Minibinder design against a FeoA-like domain protein

The target was a ferrous iron transporter FeoA-like domain-containing protein.

Target sequence: MVSLVNVPVSKVVIVKGFAGGRGMVMRLMQLGIHPGDRIRVLSVAPFGGAIFIENLTSGGKVAIGRGIARRIIVDYV

Starting minibinder sequence: RIIVFEEFEEEVDDPDANELRKLFNKFLSVVDDKERFRRAYDELARRFKRLLKKNPSFEKDFRAFERFYFDILRYIEEQ

Structure prediction before any mutation:
């Protein structure tokens, strides 16, 4: 299991869980990211910036910061 | 529909890169307004070009930033 922040562009992963407190978990779920979702990394901003992802389960696309992405725990599919 | 921006920031080792990252995160807060998002990109690109004059090795990073912006813009326009 790895952090989403380390996933290369174009790779697909499955969300296994979240690292962090209840507030962070609630925030991530409000963004439409849930355990079991399949996510593809579309683009990464430079200098530790945001990561643009596609939620293949829900069909949405989201740009999230690396601080948030670091707390999303995933596995490769 | 909704593109969400970074809520937590982590500094990098380069002061100029940190400044650009902070500006980028600030402007991501307006991603749901195409006009504001484009204006924010223009300002950030101007700042990035000044960084390139100081340190041309950031050319690759500028291209990644530019690609990232257009990827998001394309998504907004597909609504």
């Amino acid at each position: 299991m790895v952090s989403l922040v380390n996933v290369p562009v174009s790779k697909v992963v499955i969300v296994k869980g979240f690292a962090g407190g209840r507030g962070m978990v609630m925030r991530l779920m409000q963004l439409g990211i849930h355990p079991g979702d399949r996510i593809r990394v579309l683009s990464v901003a430079p200098f530790g910036g945001a990561i643009f992802i596609e939620n293949l389960t829900s069909g949405g696309k989201v740009a999230i910061g690396r601080g948030i992405a670091r707390r999303i725990i995933v596995d490769y599919v | 529909r909704i593109i969400v921006f970074e809520e937590f920031e982590e500094e990098v080792d380069d002061p100029d890169a940190n400044e650009l990252r902070k500006l980028f995160n600030k402007f991501l807060s307006v991603v749901d307004d195409k006009e504001r998002f484009r204006r924010a990109y223009d300002e950030l690109a101007r700042r990035f070009k000044r960084l390139l004059k100081k340190n041309p090795s950031f050319e690759k990073d500028f291209r990644a930033f530019e690609r990232f912006y257009f990827d998001i813009l394309r998504y907004i326009e597909e609504q």

All structures and effects on binding were computed, and none was tested by experiment.

The first mutant swapped binder Phe58 to Leu and Phe68 to Arg, both in the third helix. Phe58 had touched target Phe47, while Phe68 had covered target Ser43 to Ala45 and Ala50 to Phe52. Predicted binding was weaker than for the starting design, which remained the baseline. The mutant could not be placed reliably, perhaps because arginine brought a charge onto a largely nonpolar patch.

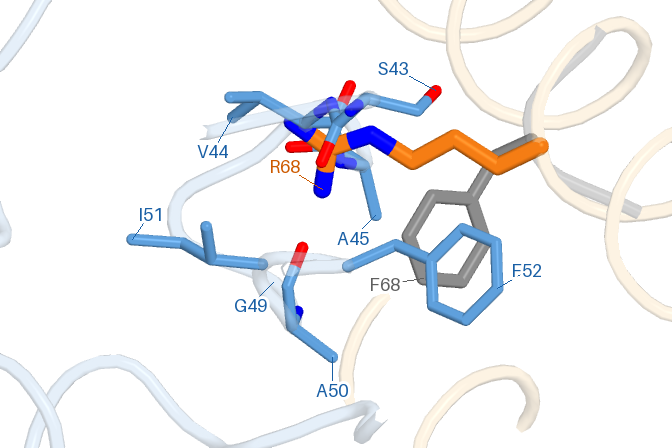
Binder Phe68 to Arg, laid onto the earlier pose near target Ala45 and Phe52, with the old side chain gray, the new one orange and target residues blue. In every panel, a dashed line is a polar contact in that particular model; the discussion ignores those that don't recur across predictions.

Binder Phe68 to Leu was then paired with Glu6 to Lys, at a loop position that had grazed target Gly65, Gly67 and Ile68. The pair was predicted to be deleterious and gave no dependable complex. Leucine is nonpolar but may be too small to replace the ring, although the charge reversal could also have mattered.

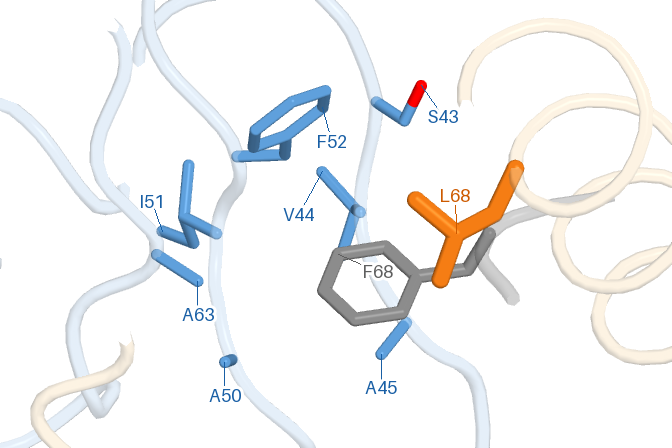
Binder Phe68 to Leu, with target Val44, Ala45, Ala50 and Phe52.

The next mutant combined binder Ala17 to Val in the first helix with Phe65 to Tyr and Tyr75 to Val in the third. On the target, Phe47 had met Ala17, Pro46 had met Phe65, and Phe52 and Lys61 had met Tyr75. Predicted binding was much stronger, and all three swaps entered the baseline. Both valines kept the old partners, while Tyr65 also reached target Ala45 and Phe47. Binder Phe24 gained target Gly49 and Ala50, though binder Leu20 left Phe47. A closer fit around this target loop may explain the gain, which cannot be assigned to one swap.

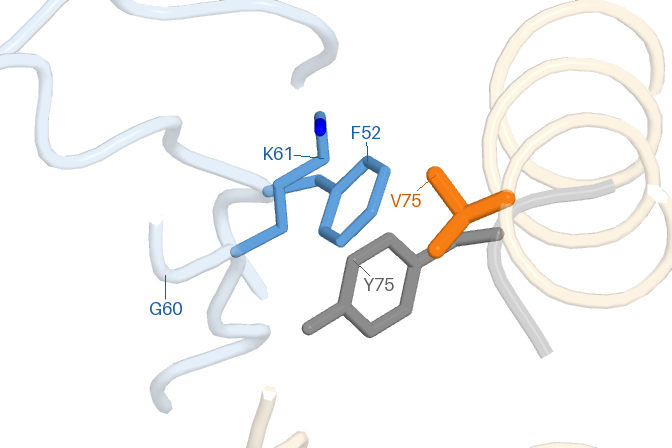
Binder Tyr75 to Val beside target Phe52, Gly60 and Lys61.

Binder Phe48 to Trp, in the second helix, came with Ile72 to Val, in the third. The old residues had rested on target Phe47 and Phe52, respectively. The modelled interaction got much weaker. Both contacts survived and others appeared, but binder Tyr65 lost target Ala45 and Phe47, and binder Phe24 lost target Gly49. The bulkier tryptophan may have disturbed the seating of the target loop.

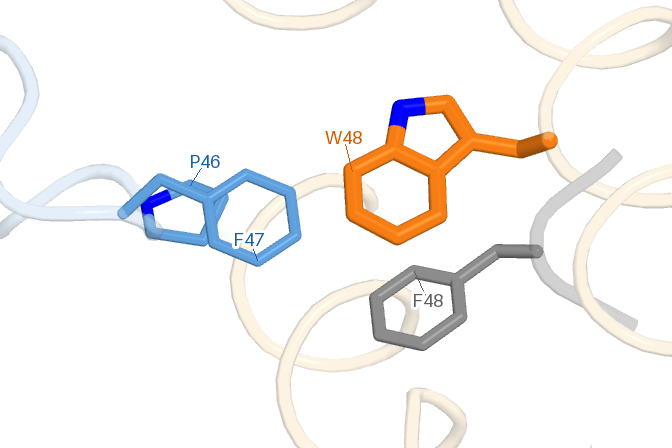
Binder Phe48 to Trp beside target Pro46 and Phe47.

Binder Ile3 to Asn, Phe24 to Leu and Tyr65 to Ile followed. Ile3, in the strand, had brushed target Lys61 to Ala63, while the two rings had lain against the target stretch from Ala45 to Ala50. This was a much poorer predicted binder, with no reliable placement. Losing both rings plausibly left that stretch without enough surface to rest on.

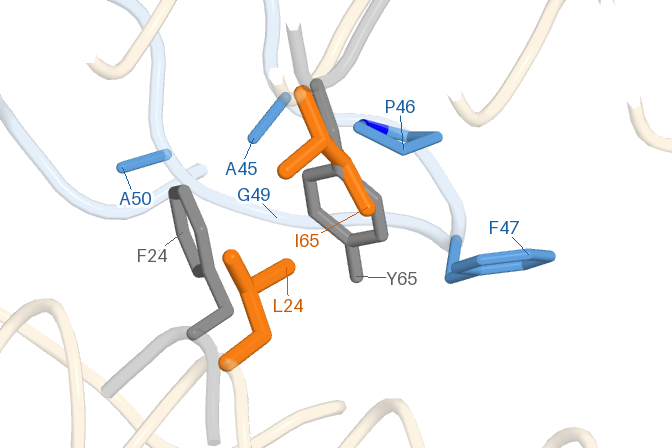
Binder Phe24 to Leu and Tyr65 to Ile around target Ala45, Pro46, Phe47, Gly49 and Ala50.

Another mutant changed binder Val4 to Tyr and Asp61 to Glu. Val4, in the strand, had touched target Leu31, and Asp61, in the third helix, had touched target Pro46 and Phe47. Predicted binding was far weaker. Glu61 kept its partners, but Tyr4 only skimmed the target, and binder Phe24 and Tyr65 lost some packing. Tyrosine may have been too large for this strand position.

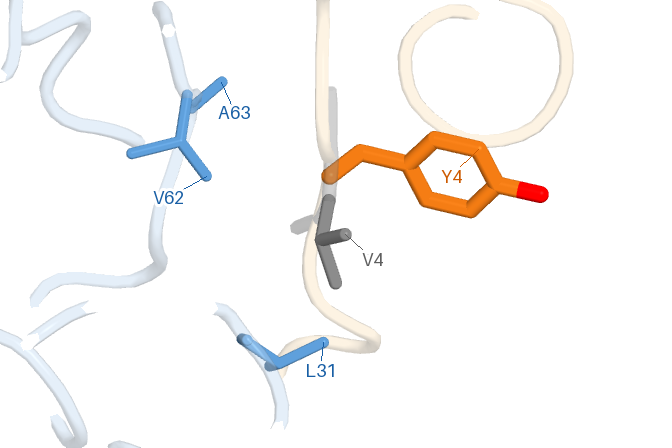
Binder Val4 to Tyr near target Leu31, Val62 and Ala63.

Binder Ile2 to Val and Glu9 to Lys altered loop residues that had made only glancing contact, the former with target Lys61 and Val62, the latter with target Gly67. The swaps were predicted to be strongly deleterious, and no trustworthy pose emerged. Such light contacts do not explain the result, though repulsion between lysine and the target's Arg66 and Arg70 is possible.

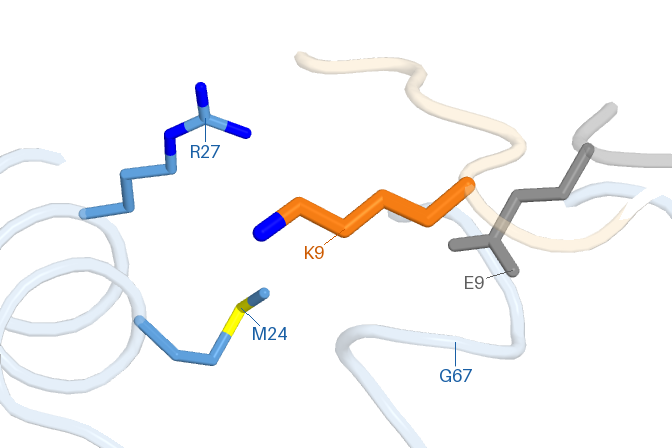
Binder Glu9 to Lys, with target Met24, Arg27 and Gly67.

Binder Phe5 to Asp, Phe24 to Gln and Tyr65 to Phe came next. Phe5, in the strand, had packed against target Ala63 and shared a backbone hydrogen bond with it, while the other rings had flanked the target's Phe47 loop. The modelled interaction got weaker. Asp5 merely grazed target Gly65, Gln24 hydrogen bonded to the backbone of target Pro46, and Phe65 touched only that proline. The new bond apparently could not offset the combined losses.

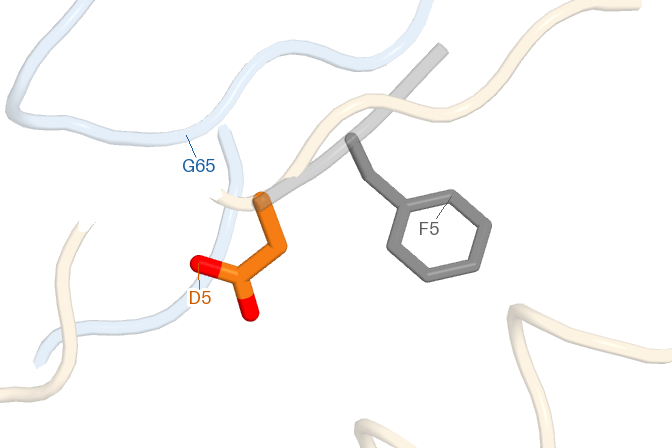
Binder Phe5 to Asp near target Gly65, with the old binder laid onto the new pose.

Binder Val4 to Trp and Ile72 to Phe enlarged residues that had touched target Leu31 and Phe52, respectively. The mutant was a far poorer predicted binder, and its position on the target was uncertain. Crowding at binder position 4 would agree with the tyrosine result, but neither swap there was tested alone.

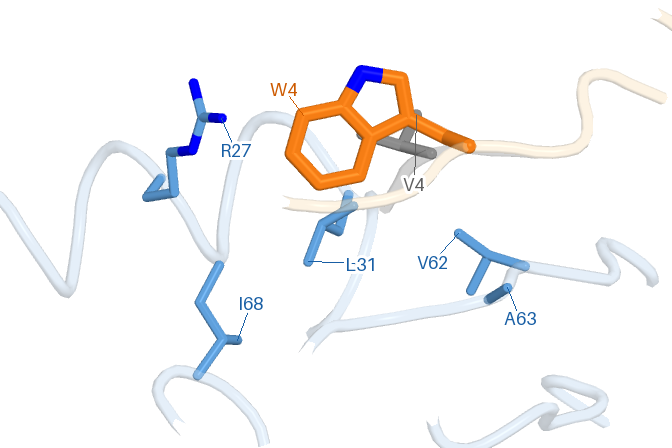
Binder Val4 to Trp among target Arg27, Leu31, Val62, Ala63 and Ile68.

Binder Phe8 to Tyr was combined with Asp71 to Val. Phe8, in a loop, had no consistent partner, while Asp71, in the third helix, had hydrogen bonded to target Ser43 and touched target Phe52. Predicted binding was stronger, and both swaps were carried forward. Val71 packed against the same residues without the hydrogen bond, and Tyr8 still lacked a steady contact. Removing a charge beside an aromatic ring may have outweighed the packing lost elsewhere, at target Ala45 and Ile51.

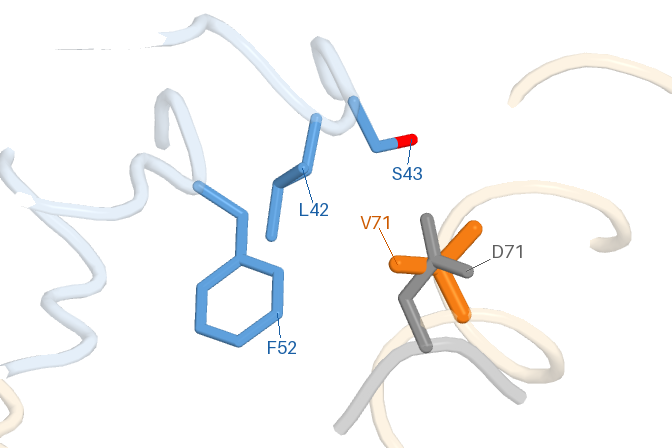
Binder Asp71 to Val beside target Leu42, Ser43 and Phe52.

The following mutant carried binder Phe5 to Met, Glu6 to Asp and Asp61 to Thr. In this baseline, Phe5 had lain on target Leu31 and Ile68, Glu6 had brushed that isoleucine, and Asp61 had met target Pro46 and Phe47. The modelled interaction got far weaker. With no dependable structure, the cause could not be traced to a particular contact.

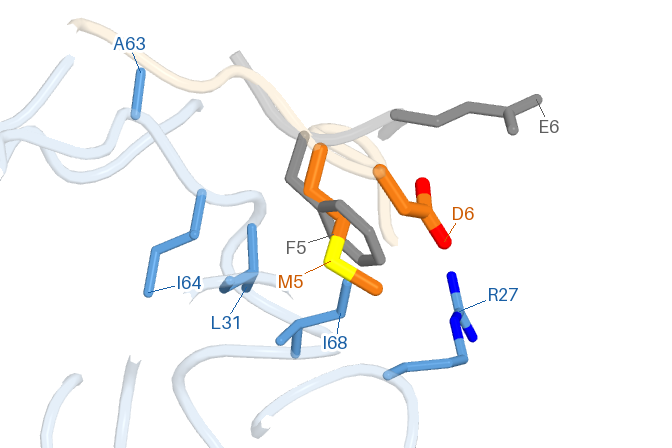
Binder Phe5 to Met and Glu6 to Asp near target Leu31, Ala63 and Ile68.

Binder Phe48 to Arg and Ala64 to Phe changed helical residues that had touched target Phe47 and Pro46, respectively. Together they were predicted to be highly deleterious, leaving the binding mode unresolved. A charge beside the target's ring and a bulky group in an alanine's space could each have obstructed the loop.

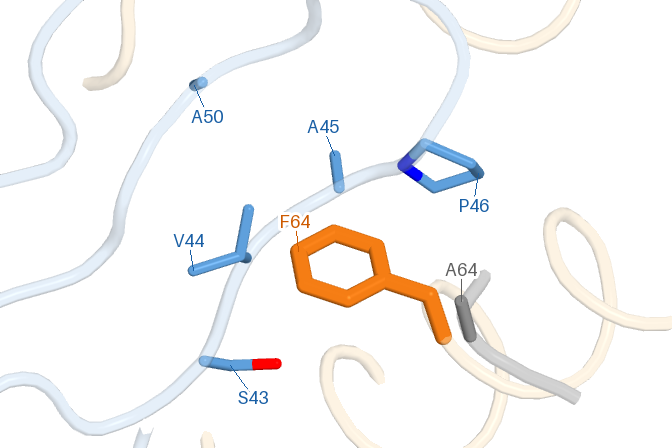
Binder Ala64 to Phe, laid onto the earlier pose near target Val44, Ala45 and Pro46.

Binder Phe5 to Trp came with Val71 to Thr. Phe5 had covered target Leu31 and Ile68, and Val71 had met target Ser43 and Phe52. The pair was predicted to be neutral, so the baseline stayed. Trp5 added packing on target Arg27 and a backbone hydrogen bond to target Gly65, and Thr71 reached target Leu42. These extra contacts brought no clear benefit, unless the swaps offset each other.

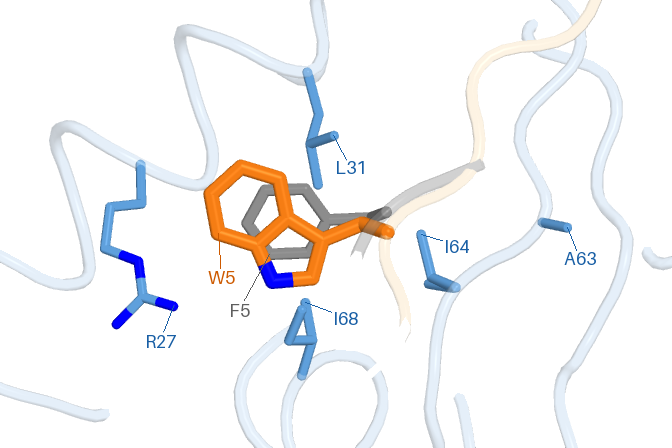
Binder Phe5 to Trp among target Arg27, Leu31, Ala63 and Ile68.

Binder Ile3 to Arg and Phe5 to Asp both fell in the strand. Ile3 had touched target Val62 and paired with the backbone of target Lys61 and Ala63, while Phe5 had sat on target Leu31 and Ile68. This was a better predicted binder and became the baseline. Arg3 kept the pairing, packed on Leu31 and hydrogen bonded to the backbone of target Gln30. Asp5 retained the old contacts, adding a salt bridge to target Arg27 and a backbone bond to target Gly65. Binder Glu6 and Tyr8 also settled against the target. Polar partners probably helped anchor the strand. Asp5 had earlier appeared in a poorer predicted binder, so its effect seems to depend on the accompanying swaps.

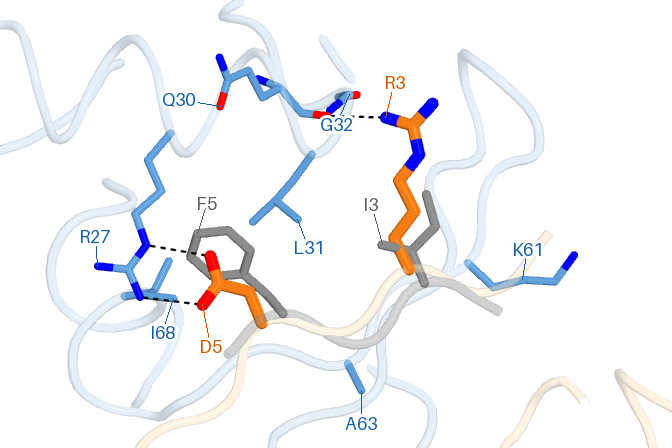
Binder Phe5 to Asp and Ile3 to Arg, with target Arg27, Gln30, Leu31 and Ala63.

Binder Glu7 to Ala and Val75 to Ala shortened two side chains. Glu7, in the loop after the strand, had formed a salt bridge with target Arg27, and Val75 had touched target Phe52 and Lys61. Predicted binding was weaker. Ala75 kept its partners, but Ala7 lay on target Ala50, and binder Asp5 lost its bond to target Gly65. The missing salt bridge may have let the binder loop shift, at a cost its new contacts did not repay.

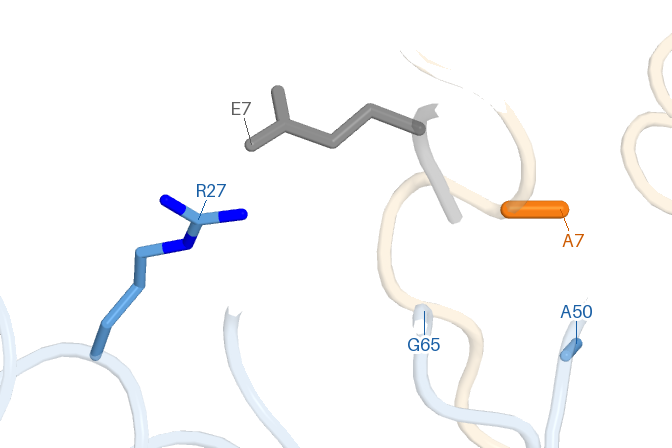
Binder Glu7 to Ala, with target Arg27, Ala50 and Gly65.

Binder Arg3 to His, Leu28 to Ala and Asp61 to Leu were tried together. Arg3 had engaged target Gln30 and Leu31, Leu28 in the first helix had skimmed target Ala50 and Ala63, and Asp61 had bordered target Pro46 and Phe47. The modelled interaction got much weaker, with no credible pose. Histidine may lack arginine's reach, though the other swaps could equally be responsible.

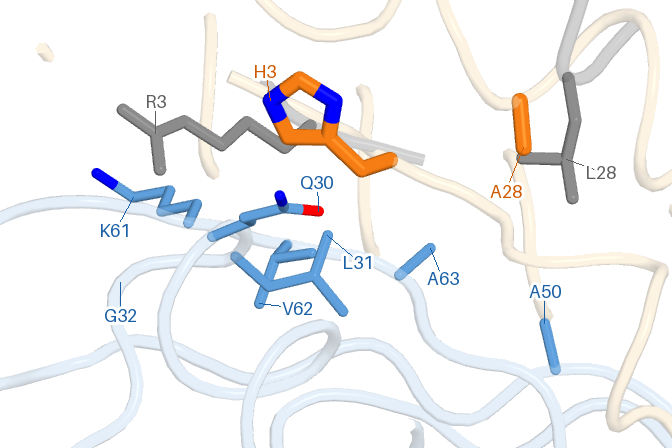
Binder Arg3 to His and Leu28 to Ala near target Gln30, Leu31, Ala50 and Ala63.

Binder Glu7 to Ala returned alongside Glu9 to Asp. The glutamates had formed salt bridges with target Arg27 and Arg70, respectively, and Glu9 had also touched target Arg66 and Gly67. The combination was predicted to be deleterious. Ala7 made only faint contact, and Asp9 held no steady partner. Aspartate preserved the charge but was probably too short to bridge the gap.

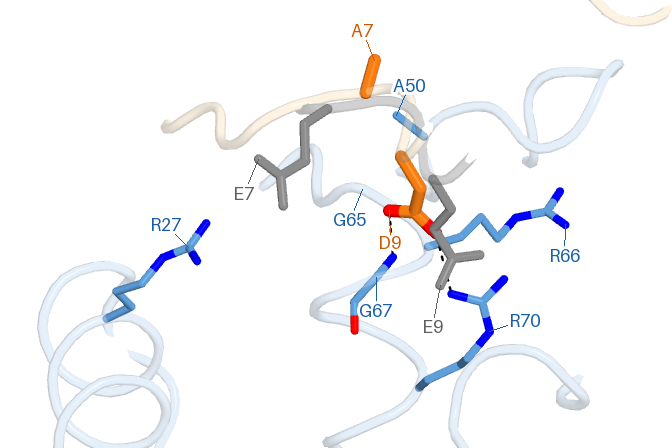
Binder Glu7 to Ala and Glu9 to Asp, with target Arg27, Arg66, Gly67 and Arg70.

Another mutant joined binder Arg21 to Gly, Phe48 to Arg and Phe68 to Leu. Arg21, in the first helix, had hydrogen bonded to the backbone of target Phe47 and, like Phe48, packed against it. Phe68 had spanned the neighbouring target strands. Predicted binding was much weaker, and no reliable complex resulted. The swaps likely undermined both patches, and glycine may also have loosened the helix.

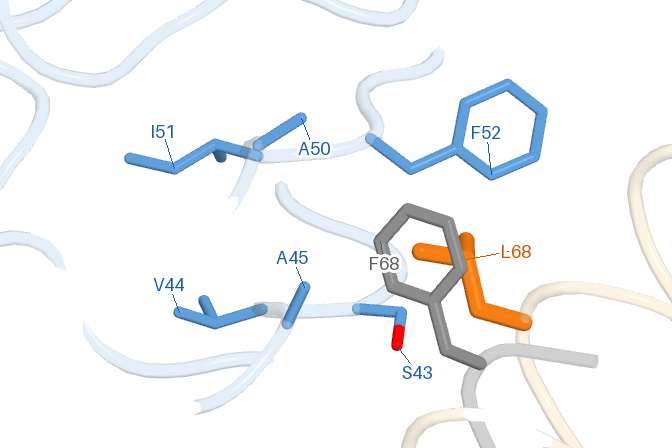
Binder Phe68 to Leu over target Ser43 to Ala45 and Ala50 to Phe52.

Binder Ala64 to Gly and Tyr65 to Phe trimmed adjacent residues of the third helix. Both had touched target Pro46, and Tyr65 had also reached target Phe47. The result was a much poorer predicted binder. Gly64 scarcely met the target, Phe65 kept only Pro46, and binder Arg21 and Phe24 lost some packing. The missing methyl and hydroxyl groups may both have helped seat the target loop.

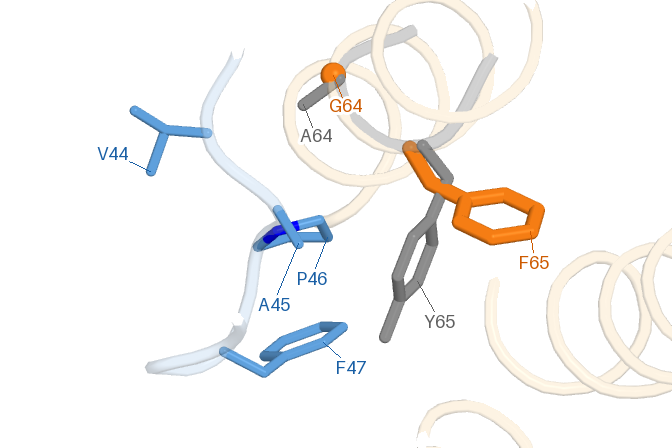
Binder Tyr65 to Phe and Ala64 to Gly beside target Val44 to Phe47.

The best design overall carried Ile3 to Arg, Phe5 to Asp, Phe8 to Tyr, Ala17 to Val, Phe65 to Tyr, Asp71 to Val and Tyr75 to Val. Its predicted binding was far stronger than that of the start, and its interface was modelled with confidence.

Final sequence: RIRVDEEYEEEVDDPDVNELRKLFNKFLSVVDDKERFRRAYDELARRFKRLLKKNPSFEKDFRAYERFYFVILRVIEEQ

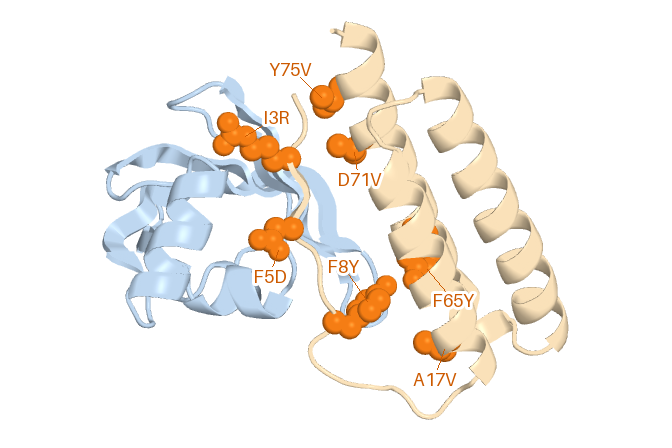
The final complex, with the target pale blue, the binder pale orange and side chains that differ from the start as orange spheres.

The predictions favor a binder that closely surrounds the target's Pro46 and Phe47 loop, using aromatic Phe24, Phe48, Phe58 and Tyr65, compact Val17 and Ala64, and polar Arg21 and Asp61. On the target strands around Ser43 and Phe52, they favor a broad ring at binder position 68 and branched nonpolar side chains at 71, 72 and 75, although threonine at 71 was tolerated in one pairing. They also favor a binder strand paired with the target backbone from Lys61 to Gly65, with Arg3 reaching target Gln30, Asp5 and Glu7 meeting target Arg27, and the full length of Glu9 reaching target Arg70.

In the binder, the predictions disfavor replacing the rings at 24 or 68, placing arginine or tryptophan at 48, adding large aromatics at 4, putting glycine or phenylalanine at 64, and removing or shortening the acids at 7 and 9. Every mutant combined swaps, so these preferences for individual positions remain inferences.